# Binding a dynein light chain: the nanobody's contacts with a polar helix and an exposed strand

## The site and its chemistry

The target is a dynein light chain from Opisthorchiidae, the liver fluke family, and the binder is a nanobody. The site combines a helix, from E15 through R31, with a strand around A6, T7 and V8. The helix shows mostly polar and charged side chains (Q16, K18, K20, Q23, Q26, E27), with V22 as a small greasy spot among them. The problem is to find enough hydrophobic contact on so polar a surface, satisfy its charges, and still pair with the strand.

Every structure and every verdict here is computed; nothing has been measured in the lab.

Residues are numbered sequentially along each chain, so the nanobody numbers follow no antibody scheme.

Target sequence: MSEQNATVKVCDMNEQKKSKVVQLAQEAVSRFNSSKEIAGYLKTKLEEAYEGNWHCIVGRDFGSKISQEEGNFIFFYIGDRAFQMYKFG

Starting nanobody: QVQLQESGGGLEQPGGSLRLSCATSGVISSLNNIGWYRQAPGKQRELVATFIRGSSPEYADFVEGRFTISRDNAKNTVYLQMNGLRPEDTAVYYCHALKFWGGRETAKLYWGQGTQVTVSS

The two are predicted to dock like this:
């Protein structure tokens, strides 16, 4: 039985934000099948919860190089799907 | 592993009250998130209230001050006091927890079996 566990690879968020973001991602994957819809849900929820412009990338195989505001970056997996969320702008 | 067991559901009249309990098998203060979701027939599971370590409890907008989440660390139990119940609160209520393991790399998600709350119309 596959659980909705998350494996965090890179994170500079405080523990409160980290756990909120992972919980939001679990909600997103339970509601939507498409990576685009998941990313959209997460962007909306992050901008509702925190100030600033948030960017969300969800997919199975991608590379990225970005700059972020300090304390506002996370990269993690749920299953084979990667999640990258950060605040910038 | 963390096991969660809900209790306290039942049938109530509109305006009535119920207190839900969620007993945890581990130390409740070690959990990163612990709280309540609900699922009404034909609807998606939705957050009701949650503790997130290091912050004040969060509540869904529909709670409108009617429910209060609380915990007793000595008993490893979290509670949901539900007042002013409405027919639209009818749902299965699930205890939910999140805990980071392995040096905080892995977040594991836990669910209870659920307890039915029914508010007569």
């Amino acid at each position: 039985m596959s659980e909705q566990n998350a494996t965090v690879k890179v994170c500079d968020m405080n523990e409160q934000k980290k756990s909120k973001v992972v919980q939001l991602a679990q909600e997103a994957v339970s509601r939507f099948n498409s990576s685009k819809e998941i990313a959209g849900y997460l962007k909306t929820k992050l901008e509702e919860a925190y100030e600033g412009n948030w960017h969300c990338i969800v997919g199975r195989d991608f590379g990225s190089k970005i700059s972020q505001e300090e304390g506002n970056f996370i990269f993690f997996y749920i299953g084979d799907r990667a999640f990258q969320m950060y605040k910038f702008g | 592993q963390v096991q969660l067991q809900e209790s306290g559901g039942g049938l109530e009249q509109p305006g009535g009250s119920l207190r839900l309990s969620c007993a945890t098998s581990g130390v409740i203060s070690s959990l990163n998130n612990i709280g309540w979701y609900r699922q009404a027939p034909g609807k998606q599971r939705e957050l009701v209230a949650t503790f997130i370590r290091g912050s004040s409890p969060e509540y869904a907008d529909f709670v409108e001050g009617r429910f209060t989440i609380s915990r007793d660390n000595a008993k490893n139990t979290v509670y949901l006091q539900m007042n002013g119940l409405r027919p639209e609160d009818t749902a299965v209520y699930y205890c939910h927890a999140l805990k980071f393991w392995g040096g905080r790399e892995t977040a594991k998600l836990y669910w209870g079996q659920g307890t039915q709350v029914t508010v007569s119309s």

In the starting model, CDR3 does most of the work. L98 and F100 lie against the helix, while E105 and A107 pair with the strand through their backbones. CDR1 contributes N33, which hydrogen-bonds to S19 and Q23, and CDR2 contributes I52 and E58 near K20. The starting design is the first parent, and each mutant is compared with the parent of its moment.

## Late CDR3 beside the strand

L109F in the binder is expected to raise affinity for the target, and by a large margin. L109 sits late in CDR3, touching the target's Q4 and Q26. F109 keeps both and adds N5, A6 and V22. The likely reason is size: the larger aromatic ring covers more of the surface where helix and strand meet. F109 is carried forward into the new parent.

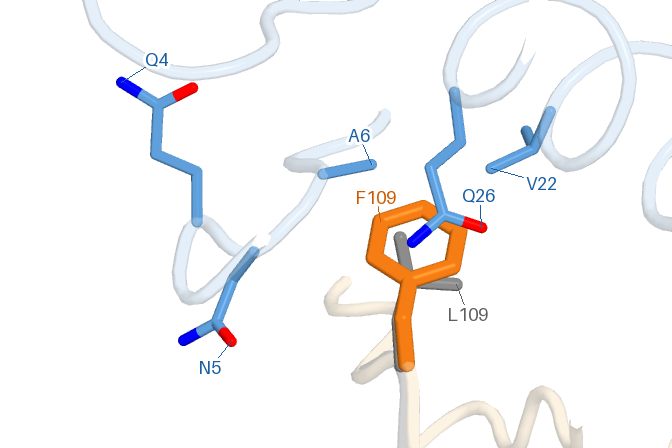
Close-up of L109F with target residues Q4, N5, A6, V22 and Q26; the old side chain is gray, the new one orange and the target blue. These views use one predicted model apiece and draw its polar contacts as dashes; the text counts only contacts that most of the models share.

For the E105T mutant, the interface with the target is predicted to bind about the same as the parent's. E105 pairs with V8 on the target's strand, backbone to backbone, and T105 makes the same bond. Neither side chain has a listed contact of its own, which probably explains why the swap matters so little. The parent keeps E105.

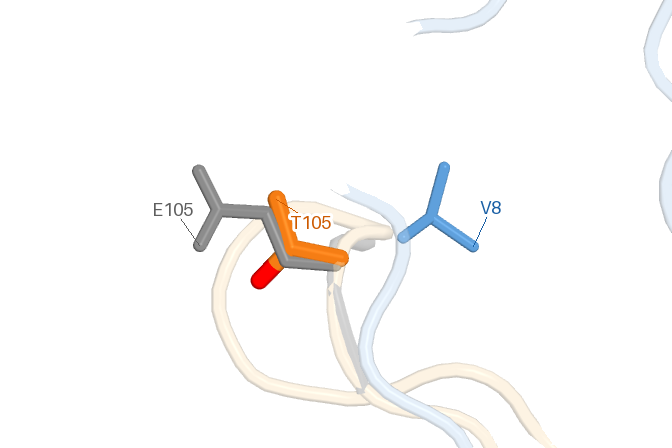
Close-up of E105T with target residue V8.

## F100 against the helix

Binding to the target is what is examined for the F100Y mutant, and the predicted result is a large loss relative to the parent. F100, in mid-CDR3, lies against V8, K18, S19 and V22 of the target; Y100 keeps only K18. Elsewhere, N33 loses a hydrogen bond to S19 and R104 its salt bridge with E15. Tyrosine differs from phenylalanine only by a hydroxyl, so the added polarity is the probable culprit. F100 stays.

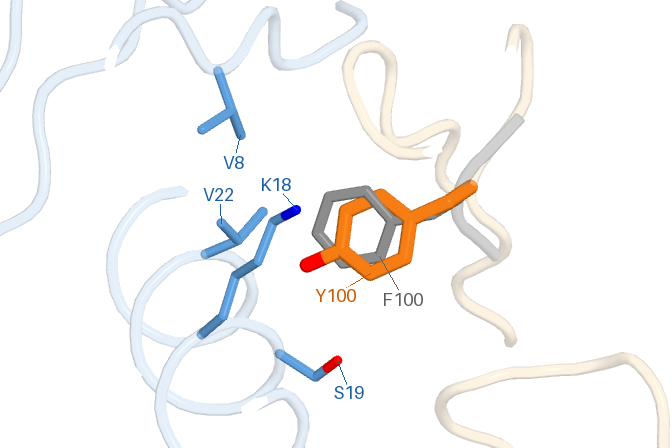
Close-up of F100Y with target residues V8, K18, S19 and V22.

## CDR2 and CDR3 changed together

If I52T/R53L/H96Y/F100Y is made, the binder is predicted to bind the target far worse. In the parent, I52 covers Q16 and K20, R53 just grazes Q16, and H96 meets Q23 and Q26. The mutant's modelled pose is too uncertain to read new contacts from. F100Y is costly by itself and probably contributes here, but the shares of the other three changes cannot be separated. The parent is unchanged.

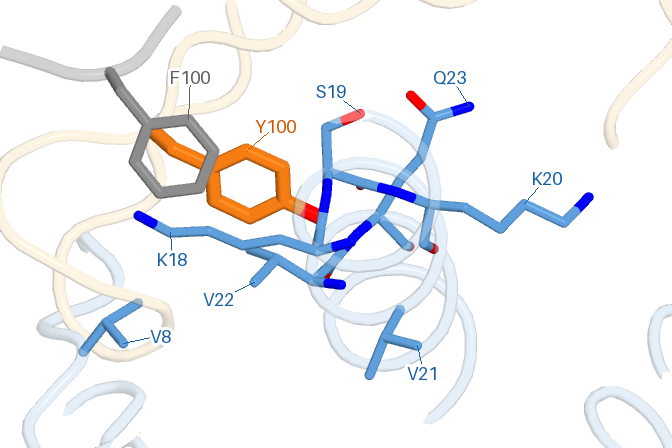
Close-up of F100Y from the four-change mutant, laid onto the parent's pose, with target residues V8, K18, S19, K20, V21, V22 and Q23.

I52S/R53S/S55K/F109P in the binder is expected to lower affinity for the target, again by a wide margin. Three of the changes are in CDR2, where I52 lies on Q16 and K20 and both R53 and S55 have only light contact with Q16. The fourth replaces F109, which spans five target residues. The model settles on no reliable pose, so no single change can be blamed, though losing greasy surface at both 52 and 109 is a plausible cause. None of the four is kept.

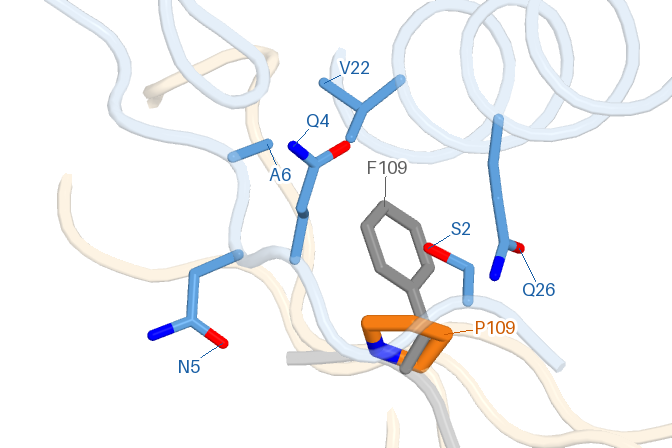
Close-up of F109P, laid onto the parent's pose, with target residues S2, Q4, N5, A6, V22 and Q26.

For the G54L/E105Y/K108L/F109L mutant, the interface with the target is predicted to bind much worse. L54 loses the backbone hydrogen bond that G54 makes to Q16. Y105 still pairs with V8, and L108 still rests on N5, as K108 does. L109 reaches only N5 and Q26, whereas F109 also covers Q4, A6 and V22. R53 picks up E15 and Q16, but N33 loses a bond to S19. Since F109L undoes a change that brought a large predicted gain, it probably carries part of the cost; the rest is unassigned. The parent stands.

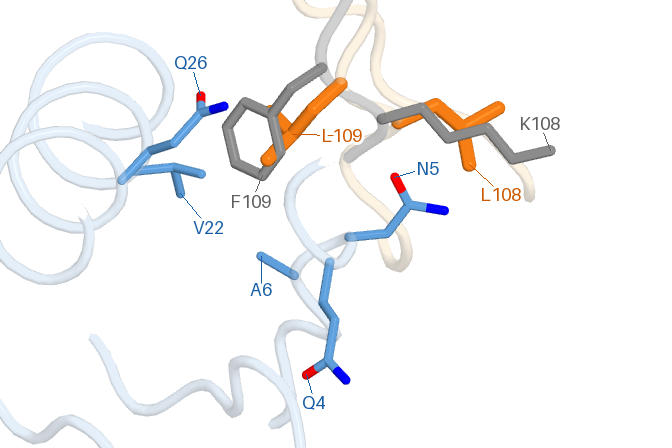
Close-up of F109L and K108L with target residues Q4, N5, A6, V22 and Q26.

Binding to the target is what is examined for the H96T/K108T mutant, and the predicted result is a plain loss relative to the parent. H96 sits at the start of CDR3, lying against Q23 and hydrogen-bonding to Q26; T96 has no lasting contact. T108 trades K108's packing against N5 for a hydrogen bond to the same residue. Threonine is probably too short to replace histidine at 96, but the two changes are not tested apart. Both are dropped.

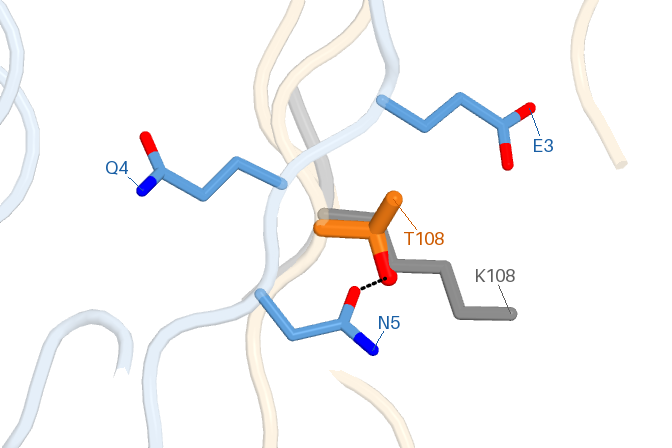
Close-up of K108T with target residues E3, Q4 and N5.

## CDR1 beside S19 and Q23

If N33Y is made, the binder is predicted to bind the target about equally well. The side chain of N33 hydrogen-bonds to S19, including its backbone, and to Q23. Y33 gives up those bonds and simply lies against Q23, while H96 moves its hydrogen bond from Q26 to Q23. The tyrosine's larger surface may offset the lost bonds. The parent keeps N33.

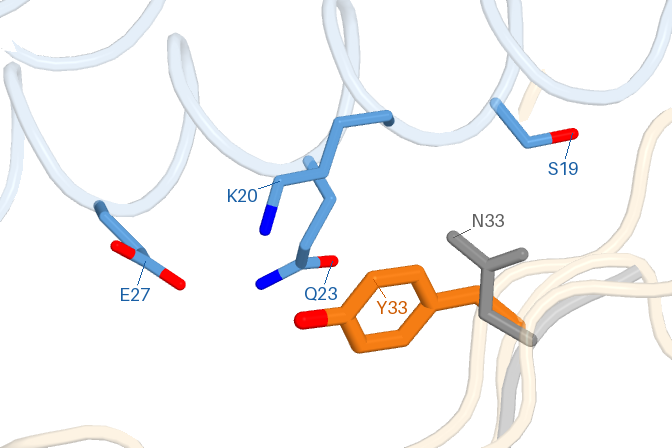
Close-up of N33Y with target residues S19, K20, Q23 and E27.

## F100 and its greasy contacts

F100L in the binder is expected to lower affinity for the target, a plain loss. L100 touches E15 and K18 but gives up the parent's contact with V8, S19 and V22. R53 gains a salt bridge with E15, evidently not enough to compensate. Leucine is greasy but smaller than phenylalanine and lacks its flat ring, so it probably covers too little here. F100 remains.

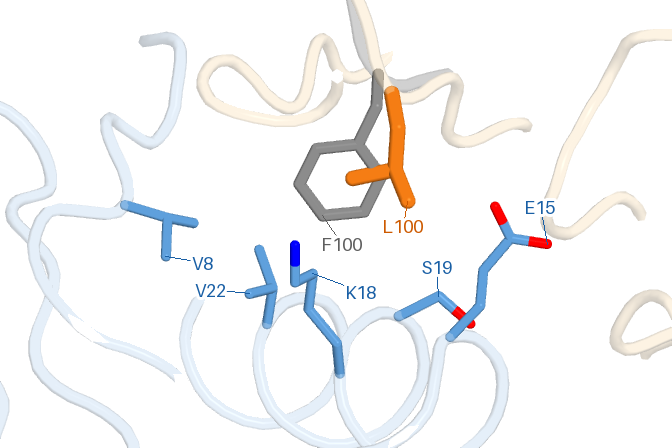
Close-up of F100L with target residues V8, E15, K18, S19 and V22.

## Charges around E15, K18 and K20

For the E58D/R104G mutant, the interface with the target is predicted to bind better than the parent's. D58, in CDR2, keeps E58's salt bridge with K20 but loses its packing there. G104, in CDR3, keeps the backbone hydrogen bond to K18 but gives up R104's salt bridge with E15. S55 now rests on Q16. On paper more contact is lost than gained, so the contacts do not explain the improvement, and the two changes cannot be ranked. Both D58 and G104 enter the new parent.

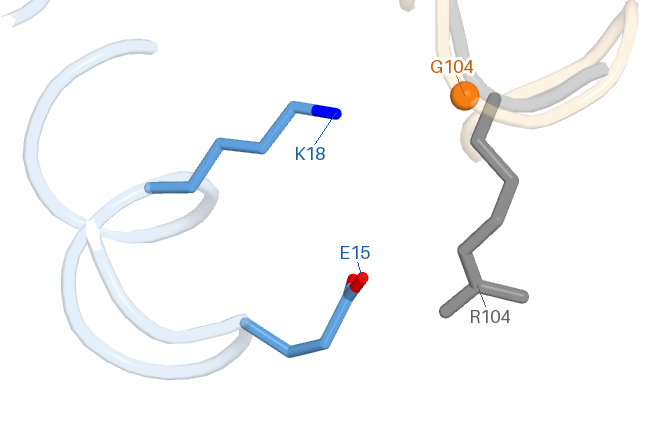
Close-up of R104G with target residues E15 and K18.

Binding to the target is what is examined for the N32G/N33D/F100L/E105R mutant, and the predicted result is a large loss relative to the parent. Before the changes, N32 only brushes E15 and S19, N33 hydrogen-bonds to S19 and Q23, F100 covers K18, S19 and V22, and E105 touches T7 while pairing with V8. The new pose is too uncertain to describe. F100L is harmful alone and may be so here, but the other three remain unresolved. The parent is unchanged.

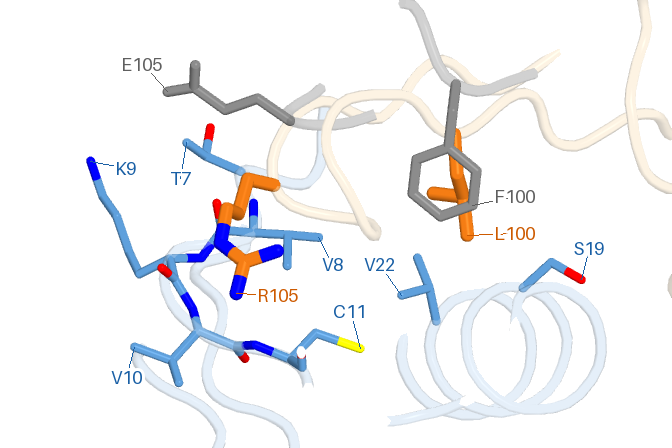
Close-up of E105R and F100L, laid onto the parent's pose, with target residues T7, V8, K9, V10, C11, S19 and V22.

If L31I/D58E/W101D/E105T is made, the binder is predicted to bind the target better. Positions 31 and 101 have no steady contact with the target before or after. E58 restores the packing against K20 and keeps the salt bridge. T105 loses the touch on T7 but still pairs with V8. F100 gains V8 and loses V22. Glutamate's extra length at 58 may help, though no test isolates it from the other three changes. All four are carried forward into the new parent.

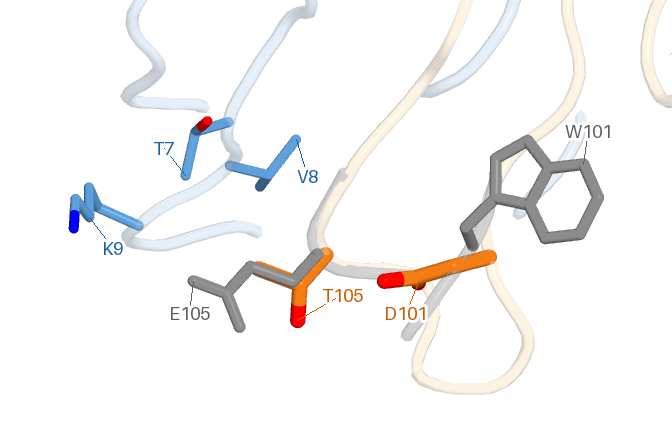
Close-up of E105T and W101D with target residues T7, V8 and K9.

## L98 and the surroundings of V22

L98S in the binder is expected to lower affinity for the target by a large margin. L98, early in CDR3, covers V22 and Q23; S98 scarcely reaches V22. N33 loses hydrogen bonds to S19 and Q23, and Y37 loses one to E27, while new contacts from N32, L47 and T50 do not make up the difference. A small polar serine probably cannot replace leucine's greasy surface beside a valine. L98 stays.

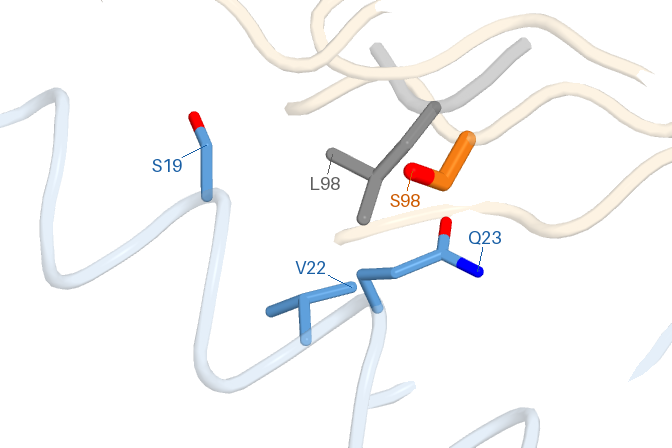
Close-up of L98S with target residues S19, V22 and Q23.

For the S55R/F100W/K108Y/F109Y mutant, the interface with the target is predicted to bind worse. R55 loses S55's contact with Q16. W100 covers V8, K18 and V22 and hydrogen-bonds to S19; Y108 still rests on N5. Y109 touches more residues than F109 does and adds a hydrogen bond to the backbone of V22. N33, however, loses a bond to S19. These mostly richer contacts do not explain the loss, and no one change can be singled out. The parent holds.

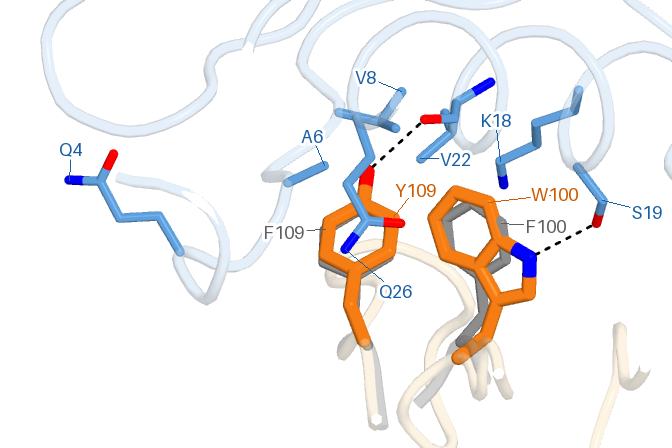
Close-up of F109Y and F100W with target residues Q4, A6, V8, K18, S19, V22 and Q26.

Binding to the target is what is examined for the N33F/E58F/L98R/G104E mutant, and the predicted result is a large loss relative to the parent. The changes replace N33's hydrogen bonds to S19 and Q23, E58's salt bridge with K20, L98's cover over V22 and Q23, and the glycine whose backbone bonds to K18. No dependable pose emerges. Putting a charge where L98 meets V22 is a likely part of the problem, but the shares remain unknown. All four are rejected.

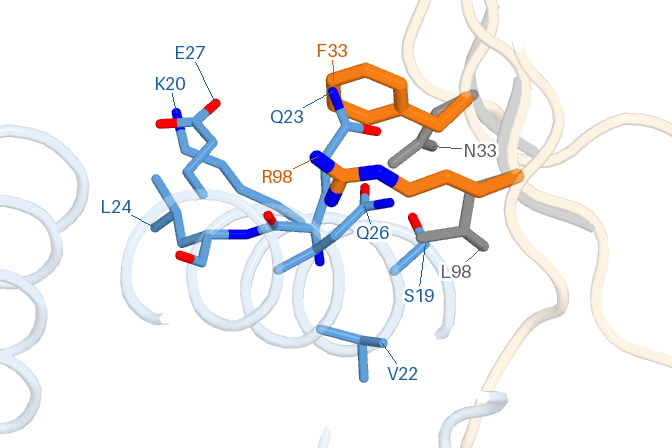
Close-up of L98R and N33F, laid onto the parent's pose, with target residues S19, K20, V22, Q23, L24, Q26 and E27.

## I52, F100 and F109 over the helix

If I52T is made, the binder is predicted to bind the target far worse. I52 lies across Q16 and K20; T52 keeps Q16 only. N33 loses its hydrogen bonds to S19, and Y37 loses one to E27, despite small packing gains by N33 and F100. Threonine is smaller and more polar, so it probably covers K20's long side chain poorly. I52 stays.

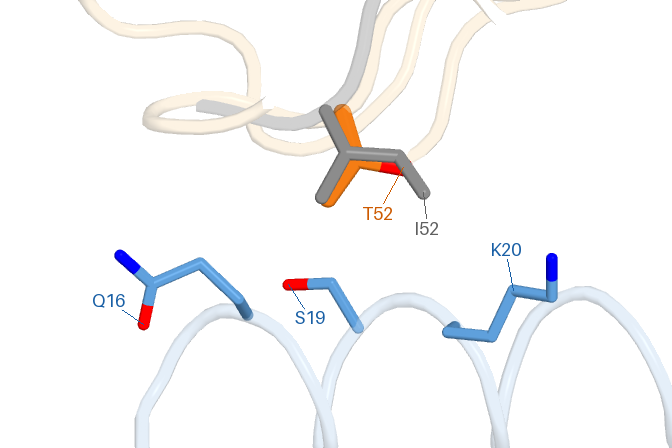
Close-up of I52T with target residues Q16, S19 and K20.

F100E/F109V in the binder is expected to lower affinity for the target, and strongly. E100 forms a salt bridge with K18 and a hydrogen bond to S19, but its negative charge also sits close to that of E15. V109 keeps Q26 and loses A6 and V22. N33, R45 and T106 each lose a contact as well. Swapping two aromatic rings for a charge and a small side chain probably strips away too much greasy surface, though the two effects are not separated. The parent is unchanged.

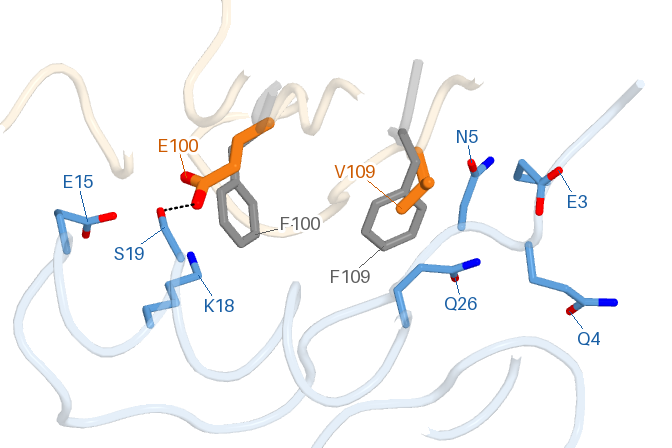
Close-up of F109V and F100E with target residues E3, Q4, N5, E15, K18, S19 and Q26.

## The final design

The overall best is the parent that came out of L31I/D58E/W101D/E105T. It differs from the starting nanobody by L31I, W101D, R104G, E105T and L109F; position 58 is back to its original glutamate. It is predicted to bind far better than the start, with a confidently modelled interface.

Final nanobody: QVQLQESGGGLEQPGGSLRLSCATSGVISSINNIGWYRQAPGKQRELVATFIRGSSPEYADFVEGRFTISRDNAKNTVYLQMNGLRPEDTAVYYCHALKFDGGGTTAKFYWGQGTQVTVSS

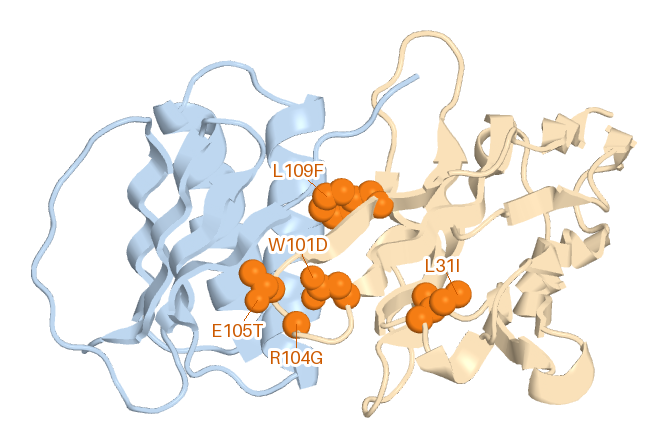
The whole final complex, target pale blue and binder pale orange, with the side chains that differ from the start shown as orange spheres.

## What this target wants from a binder

The predictions favor a few greasy side chains on a largely polar surface. Position 109 wants phenylalanine, which is clearly preferred to leucine; proline, valine and tyrosine appear only in losing combinations. Position 100 also wants phenylalanine: tyrosine and leucine each lose alone, and tryptophan and glutamate lose in company. Position 98 wants leucine and position 52 isoleucine, since a small polar replacement at either is costly by itself.

Around these, an acid at 58 suits K20. Both glutamate and aspartate appear in improved designs, so the choice between them is open. Position 104 tolerates glycine, whose backbone still bonds to K18, and the salt bridge from R104 to E15 seems dispensable. At 105 the backbone pairing with V8 persists whether the side chain is glutamate or threonine, so the side chain seems to matter little between those two. N33 bonds well with S19 and Q23, yet tyrosine is predicted to do about as well.

What to avoid is polarity or charge in place of the greasy contacts at 52, 98 and 100, and lost bulk at 109. Changes at H96, G54, S55 and K108 appear only in losing combinations, so keeping those residues is the cautious choice rather than a proven need. Contact counting also has limits here: one improved design lost listed contacts, and one weaker one gained several.